# Mutating a nanobody against the phosphocarrier protein HPr

The target is HPr from Bacillota, a small protein that relays phosphate during bacterial sugar uptake.

Target sequence: MVSASTVIKNPSGLHLRPAGILCKEALLYKSKVSFKIRTTTANAKSVLSVLGACVKSGDEITFVCEGPDEKEALAAMVKIVEDGLGE

The site is mostly helical. It takes in the target's K71 to D83 stretch, the helix residues E25 and L28, the loop residue Y29, and a strand from A4 to T6.

Starting nanobody: EVQLVESGGGVVQPGGSLRLSCAASGFTFSIDAMYWYRQAAGIERELIASISKSGNTLYVDSVKGRFTISRDNSENTMYLQMNSLRAEDTGLYYCAALVRERGERRPKLYWGQGTLVTVSS

Predicted structure:
Amino acid sequence: MVSASTVIKNPSGLHLRPAGILCKEALLYKSKVSFKIRTTTANAKSVLSVLGACVKSGDEITFVCEGPDEKEALAAMVKIVEDGLGE
Amino acid sequence: EVQLVESGGGVVQPGGSLRLSCAASGFTFSIDAMYWYRQAAGIERELIASISKSGNTLYVDSVKGRFTISRDNSENTMYLQMNSLRAEDTGLYYCAALVRERGERRPKLYWGQGTLVTVSS
């Protein structure tokens, strides 16, 4: 199990389009991919779960990946957030 | 083939500084992101810092304010400036790079061999 925290920097946060980009990338991995914000844990592989977490620009989230490709999954999640999620 | 070569490790006193380098070669596309990982004895390798192609950085709490990651895209080289070193910083430091190769849906994470940092009096 691996984790890392990152700050959401894109202006729209994890609204529909950025949430879709995040989810699409998460689905490439066999590992469980989730993130934590405040008191909520969201499944990064479910766009509805991501939207329900109500993540805004400036929020800090903590990715948690567990499985056979967990290091690759975590690296990819950190990278797509730092790239701005399409914005 | 993608190759990552770390350098700059060594023995340093507590409170001291070291600068690690990671030179990347053997790729046909630009590297998307680069990472520093640390492995202490008996522990799994952990992410400690990352830097994106555009220069955005991430640090874990244990190194924030003490370590600075930077990147020279013209030389395909990443650096880790480590200040105020502590005994718990002792370990193998690995460079990693996320590269999306031609025709691949999923990027691949490439690893260096590691460079040893020992913080002891």

Numbering runs sequentially along each chain and follows no antibody scheme. CDR1, CDR2 and CDR3 are the binder's recognition loops. Every structure and binding effect described here is predicted by computation, not measured. Each design adds one binder mutation to the best sequence so far, called the working design, and is compared with it.

## Design 1: R106→P

The binder's R106, in CDR3, lies against the target's L28, Y29 and D69 and forms a salt bridge with D69. With proline, the design is inferior by the score and is dropped. No reliable pose emerges. Proline restricts the backbone, so placing it beside the binder's P107 may leave the loop too stiff to fit.

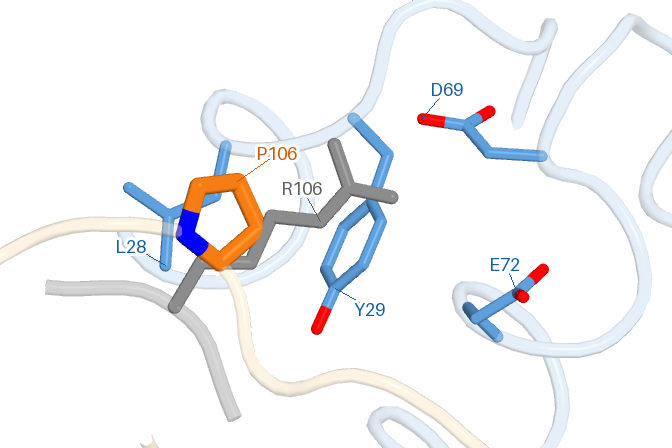
R106→P, with the old side chain in gray, the new one in orange, and the target's L28, Y29, D69 and E72 in blue. Each close-up shows one of several predicted models, with close polar atoms joined by dashes; some don't hold up in repeat predictions, and the text doesn't count them.

## Design 2: A33→E

A33 in CDR1 rests against the target's K79. Glutamate is far inferior by the score, and the complex cannot be modelled with confidence. Pairing an acid with lysine looks attractive, but a space that suits a methyl group may not admit a longer, charged chain.

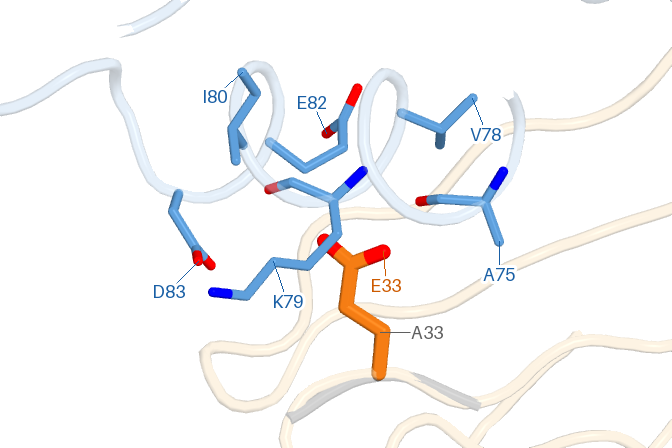
A33→E, laid onto the earlier pose, near the target's A75, V78, K79, E82 and D83.

## Design 3: P107→I

P107 in CDR3 only grazes the target's E25 and Y29. By the score, isoleucine is far inferior. There is no trustworthy pose to read contacts from, though a bulky side chain that branches near the backbone could be awkward in this loop.

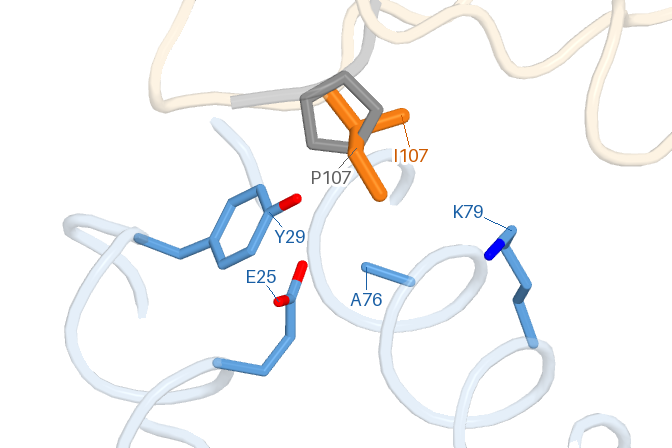
P107→I with the target's E25, Y29, A76 and K79.

## Design 4: L109→F

The binder's L109, in CDR3, sits against K71, E72 and A75 on the target helix. The phenylalanine design is far inferior by the score, and its placement is uncertain. A rigid ring may be too broad for the patch that leucine covers.

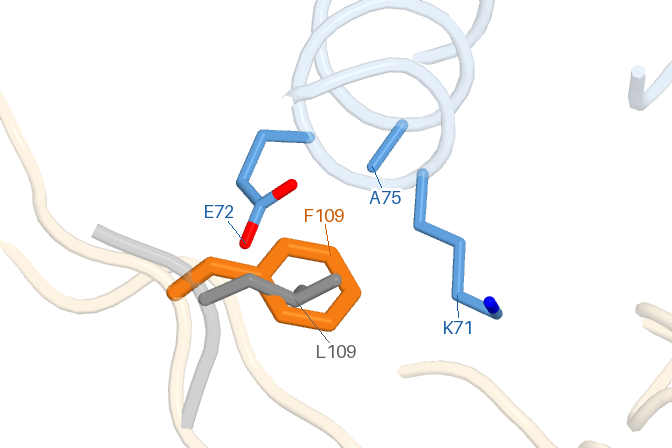
L109→F, laid onto the earlier pose, beside the target's K71, E72 and A75.

## Design 5: L109→H

The same leucine, still touching the target's K71, E72 and A75, now becomes histidine. This too is far inferior by the score and yields no dependable pose. Two rings of different polarity fare alike, which suggests that shape is the problem. The starting sequence remains the working design.

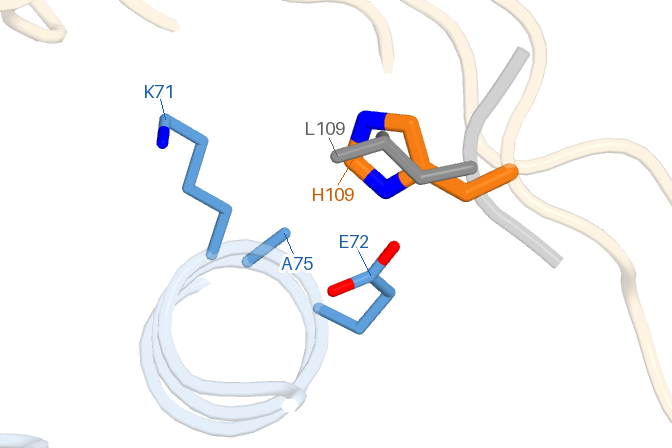
L109→H, superimposed on the earlier pose, with the target's K71, E72 and A75.

## Design 6: P107→A

Alanine replaces the binder's P107, which brushes the target's E25 and Y29. The result is far superior by the score and becomes the working design.

The backbone of A107 now hydrogen-bonds to Y29. Proline lacks an amide hydrogen and limits backbone rotation, so alanine plausibly enables this bond without adding isoleucine's bulk. Elsewhere, the binder's L98 reaches the target's A76, and its R100 is no longer near the like-charged K79, although its R106 now approaches the target's K30.

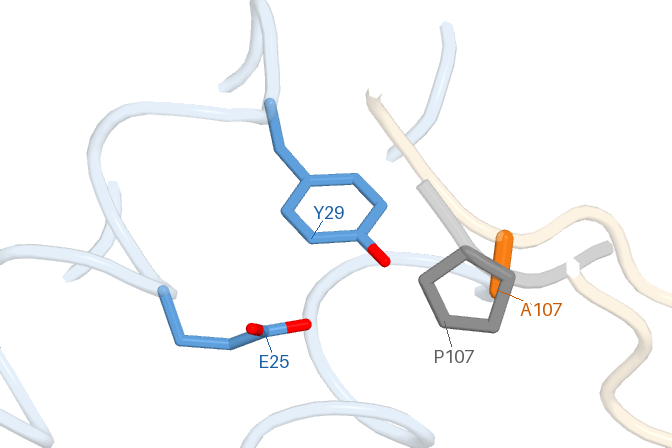
P107→A beside the target's E25 and Y29.

## Design 7: R106→P

With A107 in place, the binder's R106 touches the target's L28, Y29 and positively charged K30, and pairs with D69. Proline this time is superior by the score and is carried forward.

P106 keeps the L28 and Y29 contacts, shedding both the salt bridge and the likely repulsion from K30. In CDR2, S52 and N56 gain hydrogen bonds to the target's D83, and N56 settles against E82. Only position 107 separates this sequence from design 1, so a mutation's effect can reverse with its neighbour.

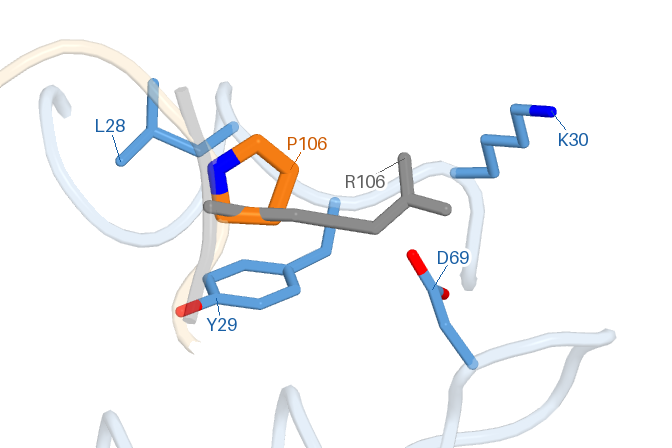
R106→P with the target's L28, Y29, K30 and D69.

## Design 8: P106→Q

The binder's new P106, resting on the target's L28 and Y29, changes to glutamine. The design is far inferior by the score.

Q106 keeps both contacts and hydrogen-bonds to the L28 backbone, and the binder's R105 also meets L28. However, both CDR2 bonds to D83 disappear, as does the contact of the binder's L98 with A76. Proline may hold a loop shape that matters more than the added bond.

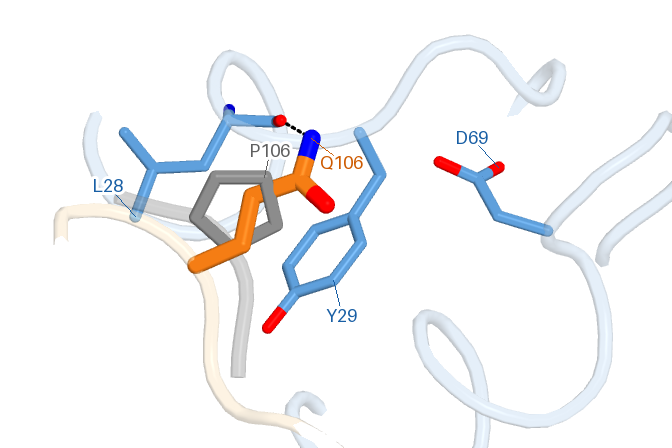
P106→Q near the target's L28, Y29 and D69.

## Design 9: D32→N

D32 in CDR1 starts out salt-bridged to the target's K79 but hardly reaches it in the working design. Asparagine proves superior by the score and is kept.

N32 makes no lasting target contact. The binder's S52 now lies against the target's E82, its L58 shifts from E82 to V78, and the CDR2 bonds to D83 vanish. These contacts do not clearly explain the gain, but they suggest that the D83 bonds are dispensable.

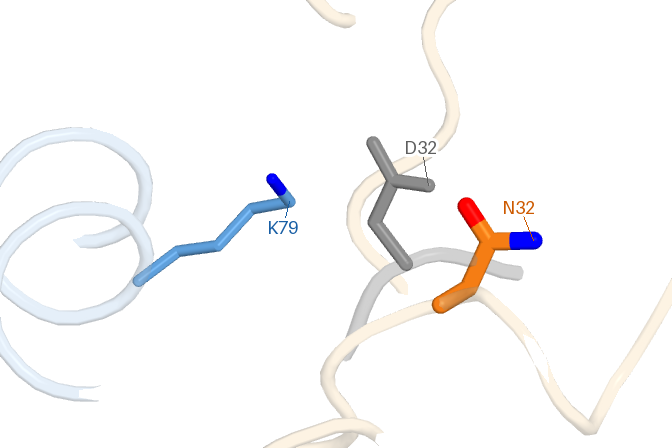
D32→N and the target's K79.

## Design 10: K108→R

K108 in CDR3 makes only glancing contact with the target's E72. Arginine is about level by the score, so lysine stays. R108 is just as peripheral, which probably explains the small effect.

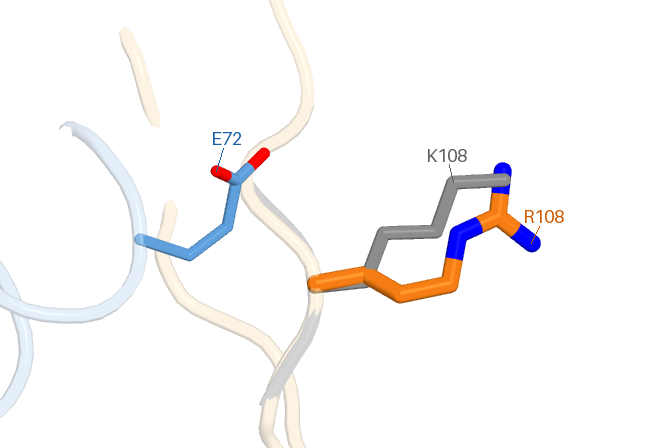
K108→R and the target's E72.

## Design 11: L58→S

L58 in CDR2 spans the target's T6 on the strand and V78 on the helix. Shrinking it to serine gives a design that is inferior by the score.

S58 hydrogen-bonds to T6 and E82, the binder's S50 also bonds to E82, and its K64 forms a salt bridge with the target's E60. Surface polar bonds compete with water and probably cannot repay the lost nonpolar contact.

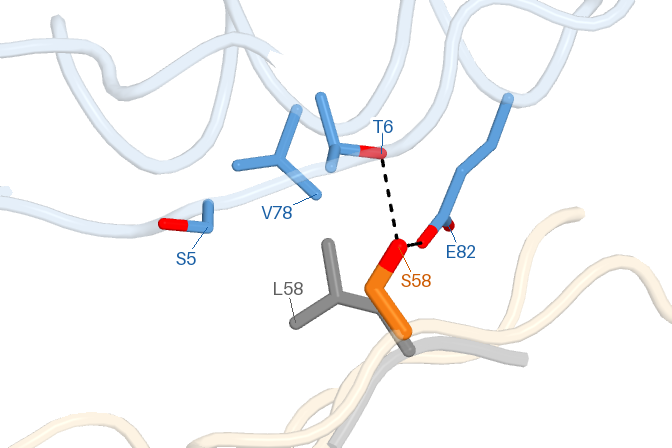
L58→S with the target's S5, T6, V78 and E82.

## Design 12: L58→F

Phenylalanine takes the place of the same leucine on the target's T6 and V78. By the score it is inferior. F58 retains both contacts and adds E82, while the binder's S52 loses E82. The ring may crowd this corner, implying that size matters as well as nonpolar character.

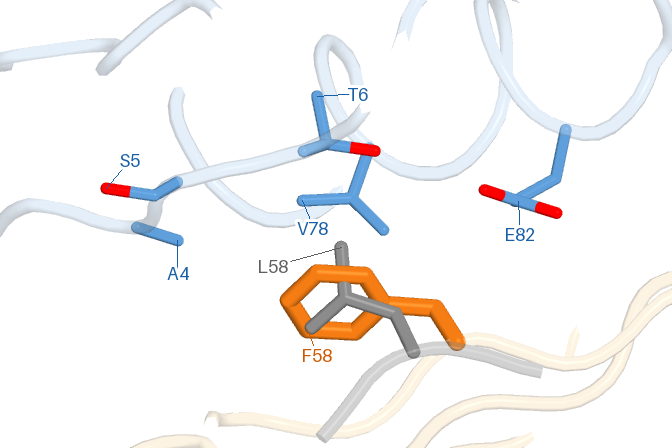
L58→F with the target's A4, S5, T6, V78 and E82.

## Design 13: S52→Y

The small S52 in CDR2 touches the target's E82. Tyrosine here is inferior by the score.

Y52 covers V78, K79 and E82, and the binder's K53 and L58 gain contacts with D83 and E82 respectively. But the binder's Y35 loses its contact and hydrogen bond with A75, and its N56 bonds to the E82 side chain instead of the backbone. The large ring seems to win contacts by displacing better ones.

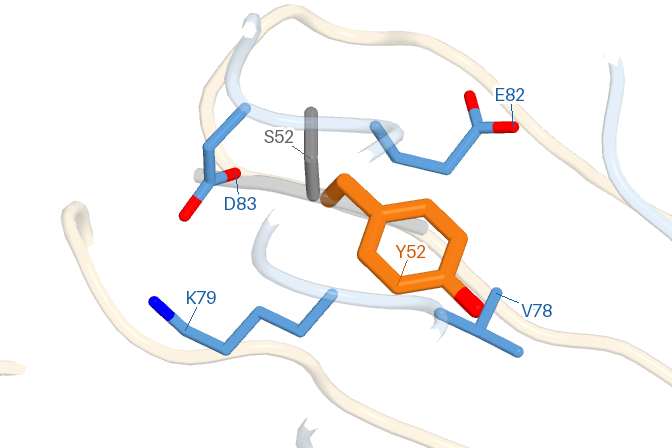
S52→Y among the target's V78, K79, E82 and D83.

## Design 14: L98→I

L98 in CDR3 nestles against the target's A75, A76 and K79. Its isomer isoleucine is far inferior by the score. I98 keeps all these partners and adds E72, so the contacts leave the drop unexplained. Branching nearer the backbone might strain the base of the loop.

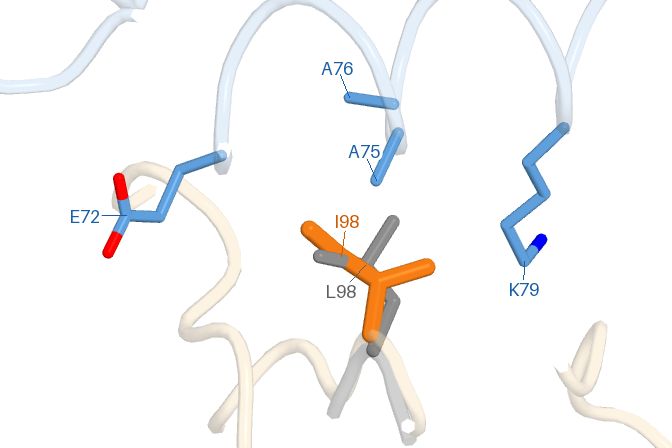
L98→I with the target's E72, A75, A76 and K79.

## Design 15: P106→Y

Tyrosine replaces the binder's P106 against the target's L28 and Y29. The design comes out inferior by the score. Y106 touches the same residues, so, as with glutamine, the cost may lie in losing proline's backbone restraint.

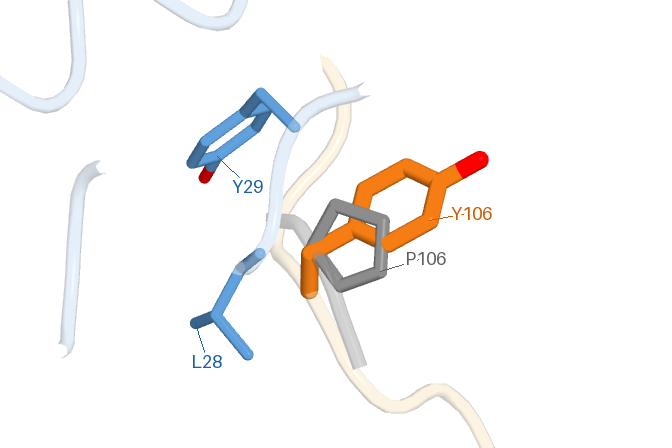
P106→Y beside the target's L28 and Y29.

## Design 16: R100→K

R100 in CDR3 forms a salt bridge with the target's E25. By the score, lysine is roughly equivalent, and the working design keeps arginine. K100 makes the same bridge, suggesting that either positive side chain serves.

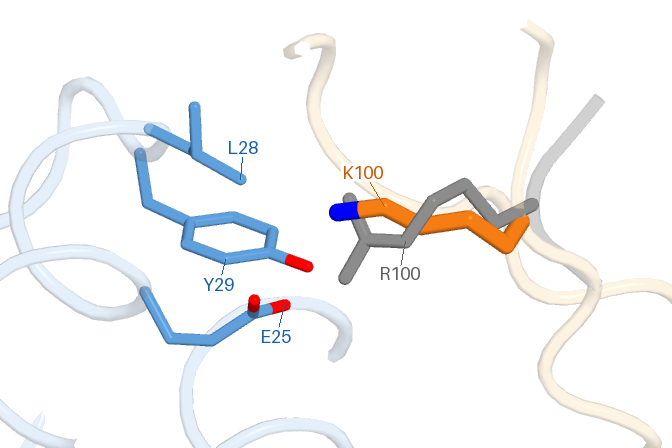
R100→K with the target's E25, L28 and Y29.

## Design 17: K108→N

The binder's K108, which skims the target's E72, becomes neutral asparagine. The score is essentially unchanged, and the mutation is not kept. N108 also scarcely meets E72, so charge appears to matter little here.

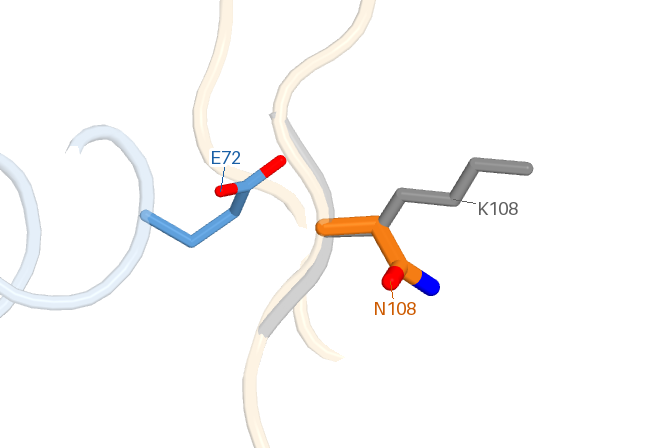
K108→N and the target's E72.

## Design 18: S52→E

The binder's S52, next to the target's E82, becomes glutamate. This design is far inferior by the score. E52 touches K79 and E82 and brings its negative charge close to D83. Repulsion from this acidic end of the target helix probably compounds the crowding suspected with tyrosine.

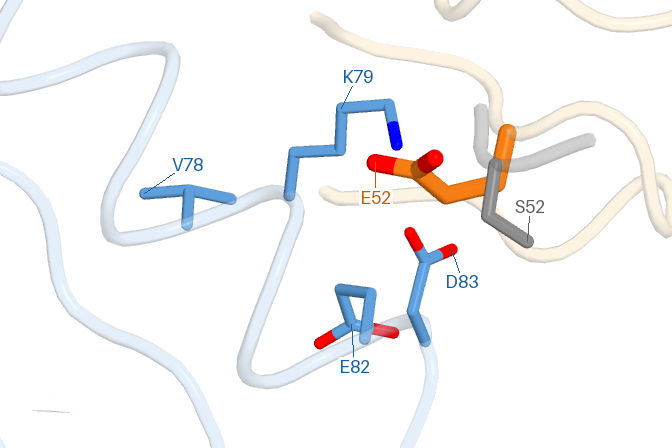
S52→E among the target's V78, K79, E82 and D83.

## Design 19: Y35→W

Y35 in CDR1 lies on the target's A75 and hydrogen-bonds to its backbone. Tryptophan is far inferior by the score. W35 spreads over A75, V78 and K79, and the binder's K53 reaches D83, but the backbone bond is gone. Broader coverage apparently cannot replace tyrosine's well-placed hydroxyl.

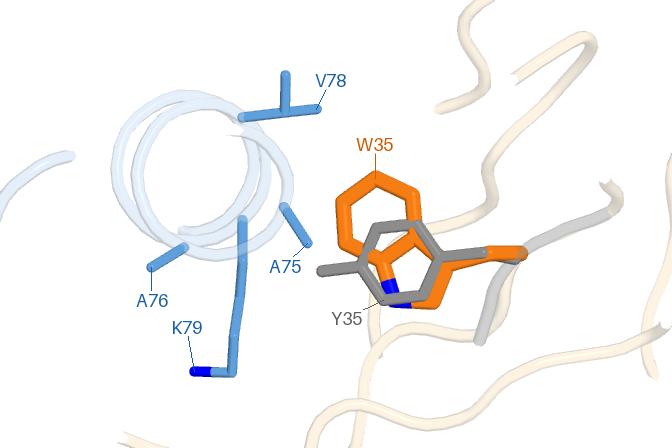
Y35→W with the target's A75, A76, V78 and K79.

## The final design: D32→N, R106→P and P107→A

Design 9 is the best overall. It is far superior to the starting nanobody by the score, and its interface is predicted with confidence.

Final sequence: EVQLVESGGGVVQPGGSLRLSCAASGFTFSINAMYWYRQAAGIERELIASISKSGNTLYVDSVKGRFTISRDNSENTMYLQMNSLRAEDTGLYYCAALVRERGERPAKLYWGQGTLVTVSS

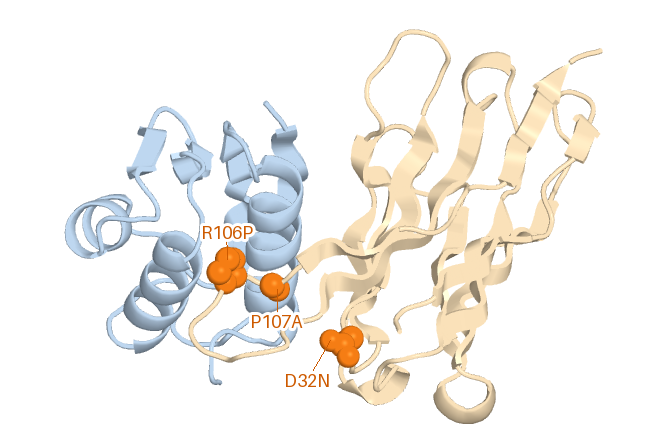
The final complex, with the target in pale blue, the binder in pale orange, and the side chains from D32→N, R106→P and P107→A as orange spheres.

## What HPr wants from a binder

The predictions favor a close fit along the target's K71 to E82 stretch. The binder's Y35 bonds to the backbone of A75, while its L98 and L109 cover that alanine and its neighbours. The binder's A33 meets K79, and its framework W111 meets K71. In CDR2, the preference is for a small, neutral S52 beside the target's E82, with N56 bonded to that residue's backbone and L58 spanning the target's T6 and V78.

At the target's L28 and Y29, the predictions favor binder proline at 106 followed by alanine at 107, whose backbone bonds to Y29. Arginine or lysine at binder position 100 pairs with the target's E25. Position 108 tolerates change, and position 32 does better with asparagine than with aspartate.

The predictions argue against glutamate at binder positions 33 and 52, rings at 52, 58 and 109, serine at 58, isoleucine at 98 or 107, tryptophan at 35, and consecutive prolines at 106 and 107. Extra contacts alone are a poor guide to predicted binding here, especially when they cost a backbone hydrogen bond or a snug nonpolar fit.